User: The target is transcriptional coactivator p15 (PC4) from Methylobacteriaceae.

Target sequence: MTDLRIVAIVRKNNLEEVRVSVSTGGRYPLVDMRVFSTTGAKRGEPAATRAGICVPRDQLPALIEALQAAEREASR

Starting minibinder sequence: SRLKELEKVDPKSALDAILTFASILESISSEEFEKEVEELVKIVKSKFSPGLAEALLKIAKIVLPKDLFEKFEKEFEAQS

Reply: All structures and binding effects discussed here are computed predictions, not measurements.

User: The first step is L19K, in binder helix 2. How does predicted binding shift, if at all?

Reply: Leu19 has no assignable contacts, because the starting design, our first parent, has no reliable pose. Predicted binding shifts downward. The variant is also unplaced, though a charge may be a poor substitute for a hydrophobic side chain here.

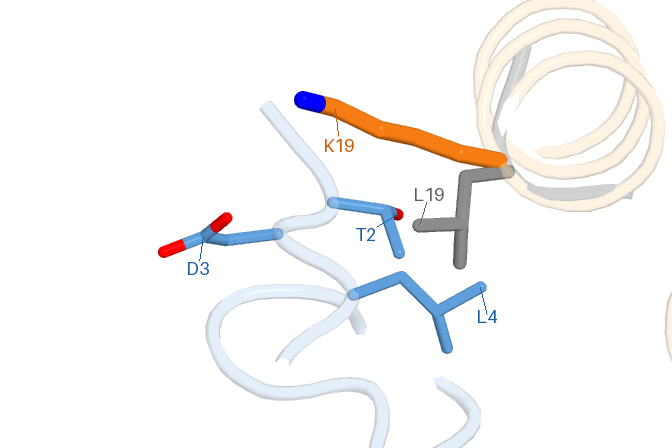
L19K near target Thr2, Asp3 and Leu4, with the old binder laid onto the new pose, the old side chain gray, the new one orange and target residues blue. Only one of the repeated predictions is pictured each time, with dashes for its possible hydrogen bonds; the text goes by what most predictions agree on, which may be fewer bonds.

User: Would L52I, in binder helix 4, help or hurt the interaction?

Reply: Neither, really, in the prediction, so the parent stays. The pose remains uncertain, but isoleucine keeps leucine's size and hydrophobicity, which may be why little changes.

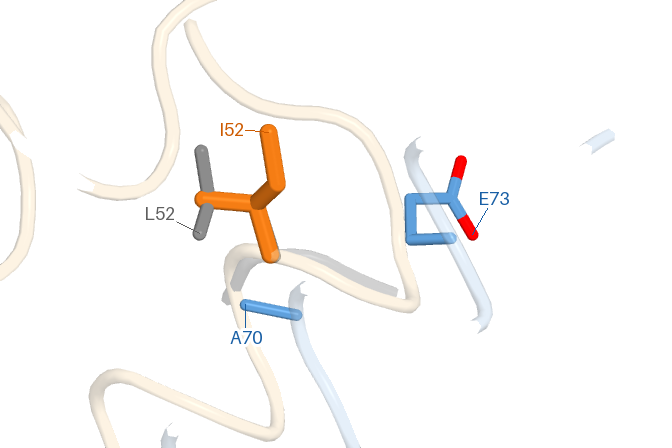
L52I with target Ala70 and Glu73.

User: Is K58I plus I62L, both in helix 4, better, worse or the same as the parent?

Reply: Worse, as modelled. One swap removes a charge and the other moves a side-chain branch, but their effects cannot be separated, and no dependable pose emerges.

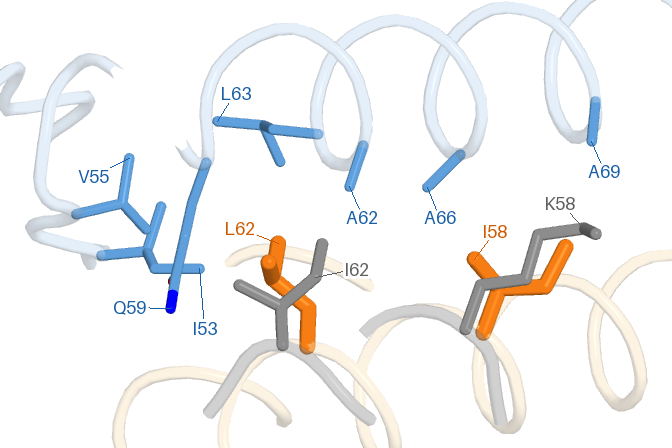
K58I and I62L with target residues including Gln59, Leu63 and Ala66.

User: Is the design a worse binder after A55L, also in helix 4?

Reply: Yes, it is predicted to bind worse. Leucine adds considerable bulk where alanine has only a methyl group, though no trustworthy contacts show whether crowding is the cause.

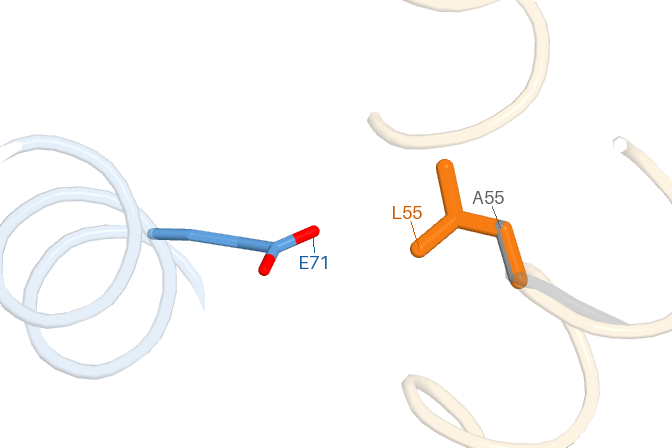
A55L near target Glu71, with the old binder laid onto the new pose.

User: Tell me if A22L, in helix 2, compromises binding.

Reply: Yes, predicted binding is compromised. This position may prefer a small side chain, but the binder's placement is too uncertain to say.

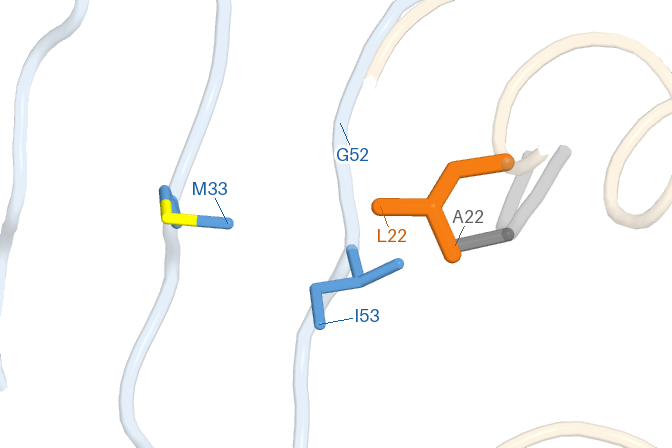
A22L with target Met33, Gly52 and Ile53.

User: What is the expected effect of E5P, in helix 1?

Reply: It is expected to diminish binding. The pose is unresolved, but proline removes a negative charge and tends to disrupt helices, and either could matter.

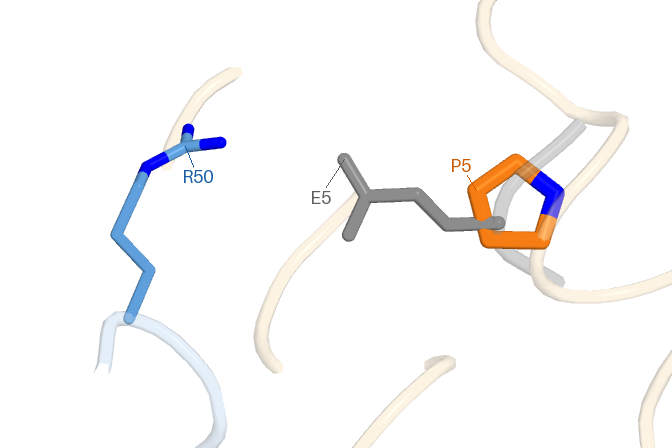
E5P with target Arg50.

User: How does binding shift with L19V, in helix 2?

Reply: It shifts downward in the prediction, again without a settled pose. Valine is hydrophobic but shorter and less suited to helices, so hydrophobicity alone seems insufficient here.

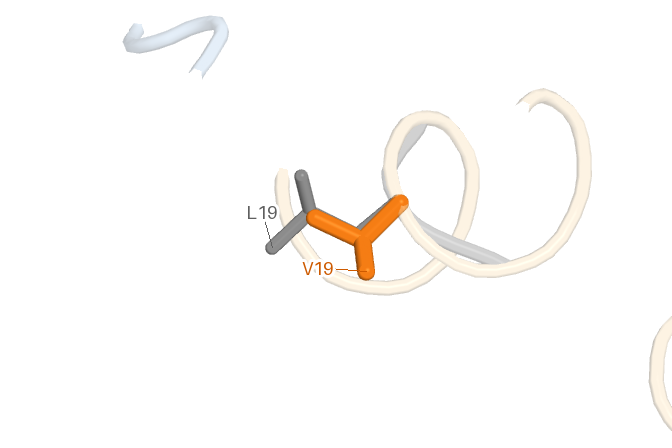
L19V, with the old binder laid onto the new pose and no target residue close enough to draw.

User: Would I62V, in helix 4, help or hurt?

Reply: It is predicted to hurt. Valine is one carbon smaller than isoleucine and might pack less fully, although there are no reliable contacts to confirm that.

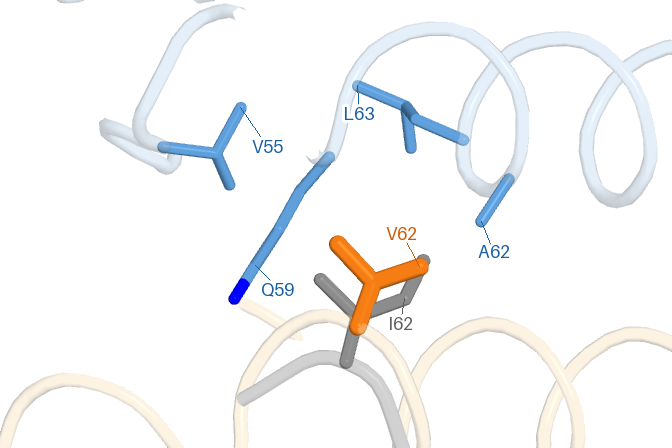
I62V with target Val55, Gln59, Ala62 and Leu63.

User: Is R2W in helix 1, together with V63I in helix 4, better, worse or the same?

Reply: Worse, by the prediction. A positive charge gives way to a large aromatic ring while a hydrophobic side chain grows. The binder still has no clear placement, and neither swap can be singled out.

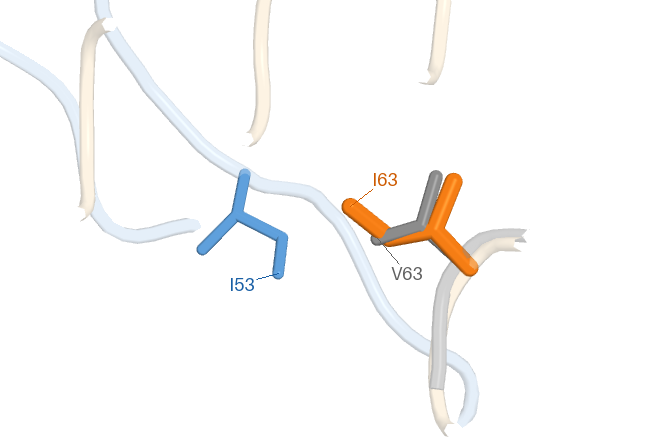
V63I with target Ile53.

User: Does the design bind worse than the parent after E26I, in helix 2?

Reply: Yes, computed binding is worse. The position may favor a polar side chain, but neither version docks clearly enough to show why.

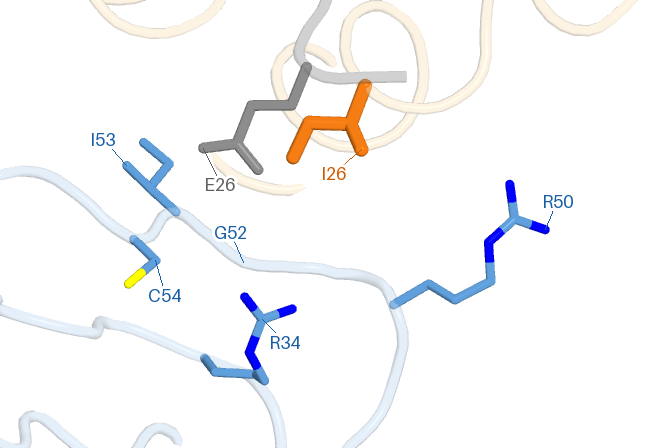
E26I with target Arg34, Arg50, Gly52, Ile53 and Cys54.

User: Tell me if E73K, in binder helix 5, compromises binding.

Reply: It doesn't; it strengthens predicted binding, and this variant becomes the parent. The binder now has a defined pose, yet its Lys73 makes no consistent contact with the target. The charge reversal may act indirectly, as the contacts do not explain the gain.

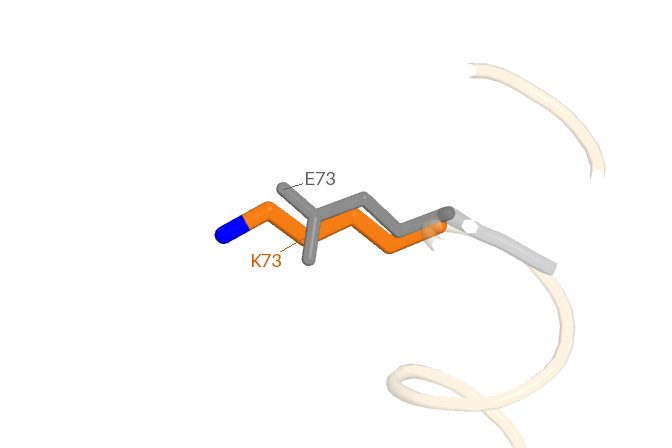
E73K, with no target residue close enough to draw.

User: What is the expected effect of K8A together with E26Q?

Reply: In the parent, Lys8 in helix 1 has no lasting target contact, while Glu26 hydrogen-bonds to the backbone of target Cys54. The pair is expected to enhance binding greatly, and both swaps carry forward.

Ala8 likewise has no stable partner, and Gln26 keeps the bond to Cys54. Binder Ser23 gains a backbone-to-backbone hydrogen bond with target Gly52, while binder Ser49 loses its packing against target Glu73. A neutral amide may sit against this target strand more easily than a carboxylate, which is costly to remove from water, but neither swap is tested alone.

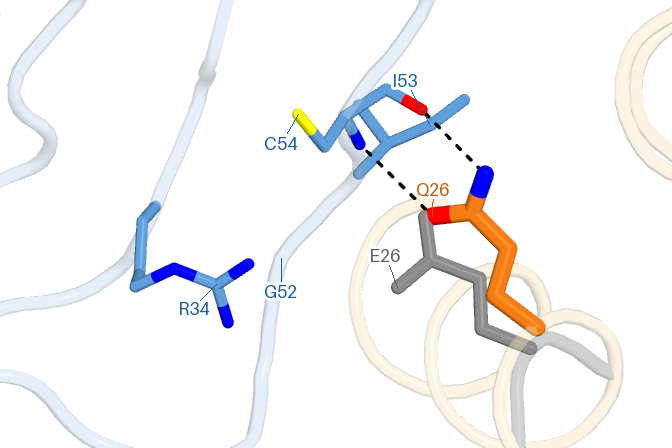
E26Q with target Arg34, Gly52, Ile53 and Cys54.

User: How does binding shift with T20V, in helix 2?

Reply: Binder Thr20 only grazes target Ala51. Predicted binding shifts upward, and the swap joins the parent. Val20 touches Ala51 just as lightly, so no new contact accounts for the gain. Replacing a hydroxyl with a methyl may simply suit that nonpolar neighbor.

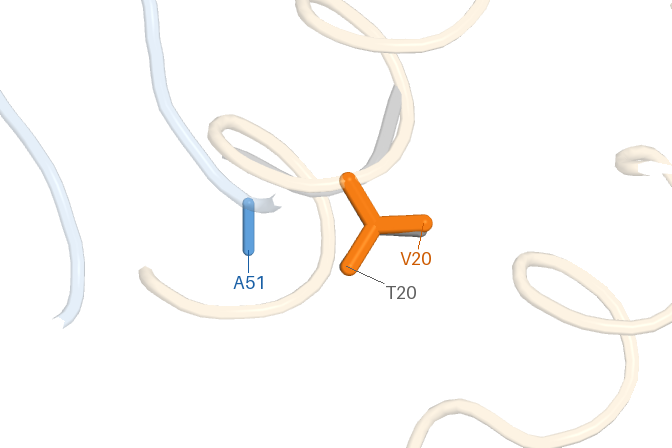
T20V with target Ala51.

User: Would E5Y with Q26I help or hurt?

Reply: Binder Glu5 forms a salt bridge with target Arg50, and Gln26 hydrogen-bonds to the backbone of target Cys54. The pair is predicted to hurt badly, and the defined pose disappears. Tyrosine lacks the negative charge and isoleucine's side chain cannot hydrogen-bond, so the loss of either polar anchor could contribute.

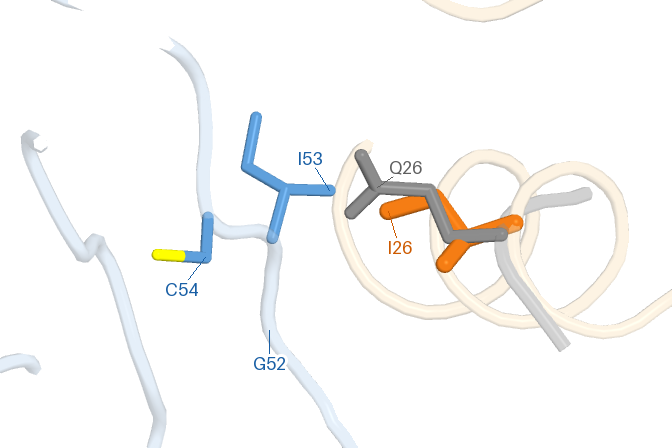
Q26I with target Gly52, Ile53 and Cys54.

User: Is L19A better, worse or the same as the parent?

Reply: Binder Leu19 nestles against target Val18, Met33, Ala51 and Gly52, and shares a backbone hydrogen bond with that glycine. The variant is predicted to be far worse and no longer docks reliably. Alanine has the same backbone groups, so the likely cause is the missing hydrophobic bulk against the target's strands.

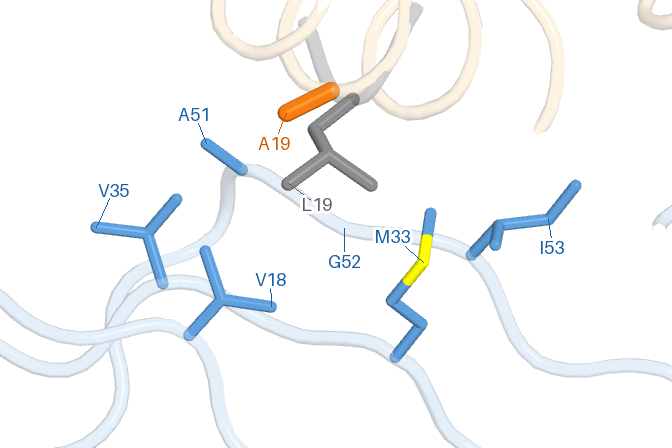
L19A with target residues including Val18, Met33, Ala51 and Gly52.

User: Is the design a worse binder after A55V?

Reply: Ala55, in binder helix 4, rests on target Ala70. The variant is predicted to bind better and becomes the parent. Val55 reaches both Ala69 and Ala70 on the target helix. Meanwhile, binder Ser49 loses a hydrogen bond to target Glu73, and binder Lys58 and Ile59 lose their packing against target Ala69 and Ile53, respectively.

Valine's modest extra bulk may fit this alanine-rich surface well enough to outweigh those losses. Leucine may have been too large, although that swap was made in a different parent.

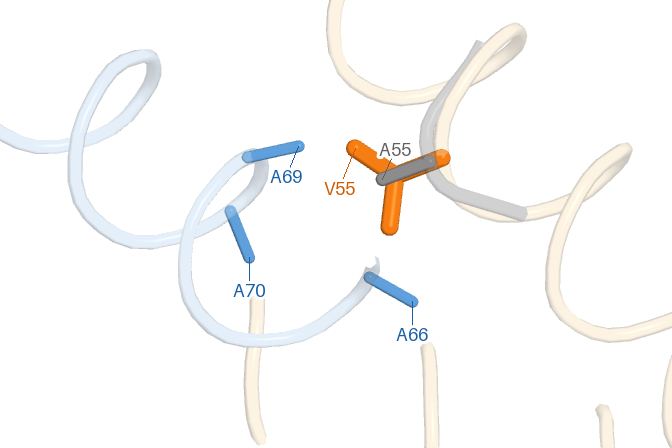
A55V with target Ala66, Ala69 and Ala70.

User: Tell me if A14V, in helix 2, compromises binding.

Reply: Binder Ala14 just brushes target Ala70. Predicted binding is intact but about the same, so the swap is not kept. Val14 packs against target Ala70 and Ala74, while binder Leu19 loses contact with target Met33. The gain and loss may cancel.

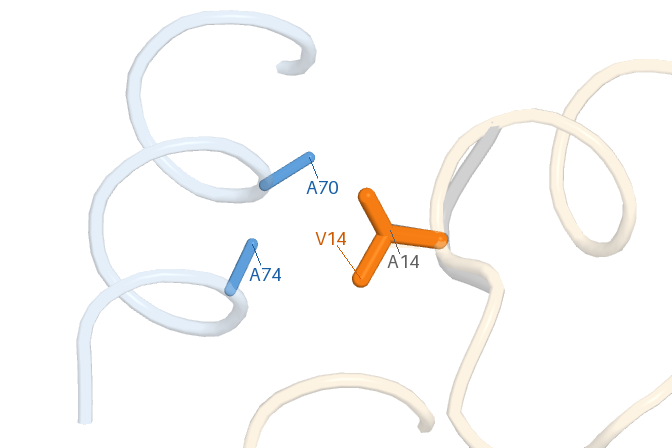
A14V with target Ala70 and Ala74.

User: What is the expected effect of E5K with L19K?

Reply: Binder Glu5 pairs with target Arg50, and Leu19 covers the patch around target Val18 and Met33. The swaps are expected to diminish binding sharply, leaving no credible pose. Lys5 could repel the arginine, and Lys19 would bring a charge onto a nonpolar surface, though their shares of the loss are unknown.

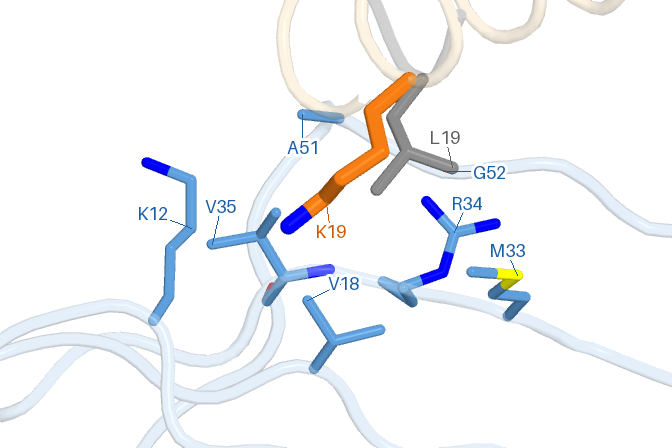
L19K, with the variant laid onto the earlier design's pose, near target residues including Lys12, Val18 and Met33.

User: How does binding shift with E5D and Q26L together?

Reply: The parent's Glu5 and Gln26 hold target Arg50 and the Cys54 backbone, respectively. Predicted binding shifts far downward, so the parent stays. Asp5 has no persistent contact, and Leu26 only skims target Gly52, Ile53 and Cys54. Binder Ser23 also loses its backbone bond to target Gly52, and binder Ile62 its packing against target Gln59.

Aspartate may be too short for the salt bridge despite keeping the charge, and leucine offers no side-chain hydrogen bond. Either could loosen the interface.

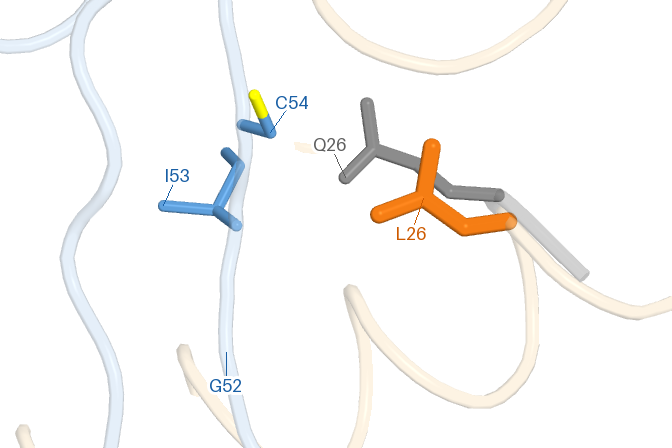
Q26L with target Gly52, Ile53 and Cys54.

User: Which design is best overall?

Reply: The one carrying K8A, T20V, E26Q, A55V and E73K. It is predicted to bind far better than the start, with a confidently modelled interface.

Final sequence: SRLKELEAVDPKSALDAILVFASILQSISSEEFEKEVEELVKIVKSKFSPGLAEVLLKIAKIVLPKDLFEKFKKEFEAQS

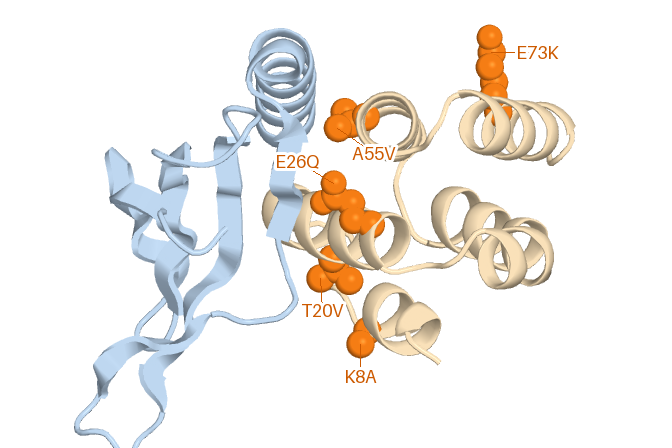
The final complex, with the target pale blue, the binder pale orange and side chains that differ from the start as orange spheres.

User: What does this target want from a binder?

Reply: The predictions favor hydrophobic packing alongside hydrogen bonds to the target's backbone. On binder helix 2, Leu19 covers target Val18, Met33, Ala51 and Gly52, and the small Ala22 sits against target Ile53. Binder Leu19, Ser23 and Gln26 bond to the backbone in the stretch from target Arg50 to Cys54, and valine is preferred to threonine at binder position 20.

Acidic side chains meet the target's positive charges, with binder Glu5 pairing with Arg50 and binder Asp16 with Lys12, although position 16 is never varied.

Binder helix 4 supplies more packing: Val55 against target Ala69 and Ala70, Lys58 against Ala66, Ile62 against Gln59, Ala62 and Leu63, and Val63 against Ile53. Binder Lys73 is favored too, without any steady target contact.

The predictions argue against shrinking or charging binder Leu19, putting leucine at 22 or 55, and trimming Ile62 to valine. They also disfavor hydrophobic residues at 26 and replacing Glu5, though much of that evidence comes from paired swaps.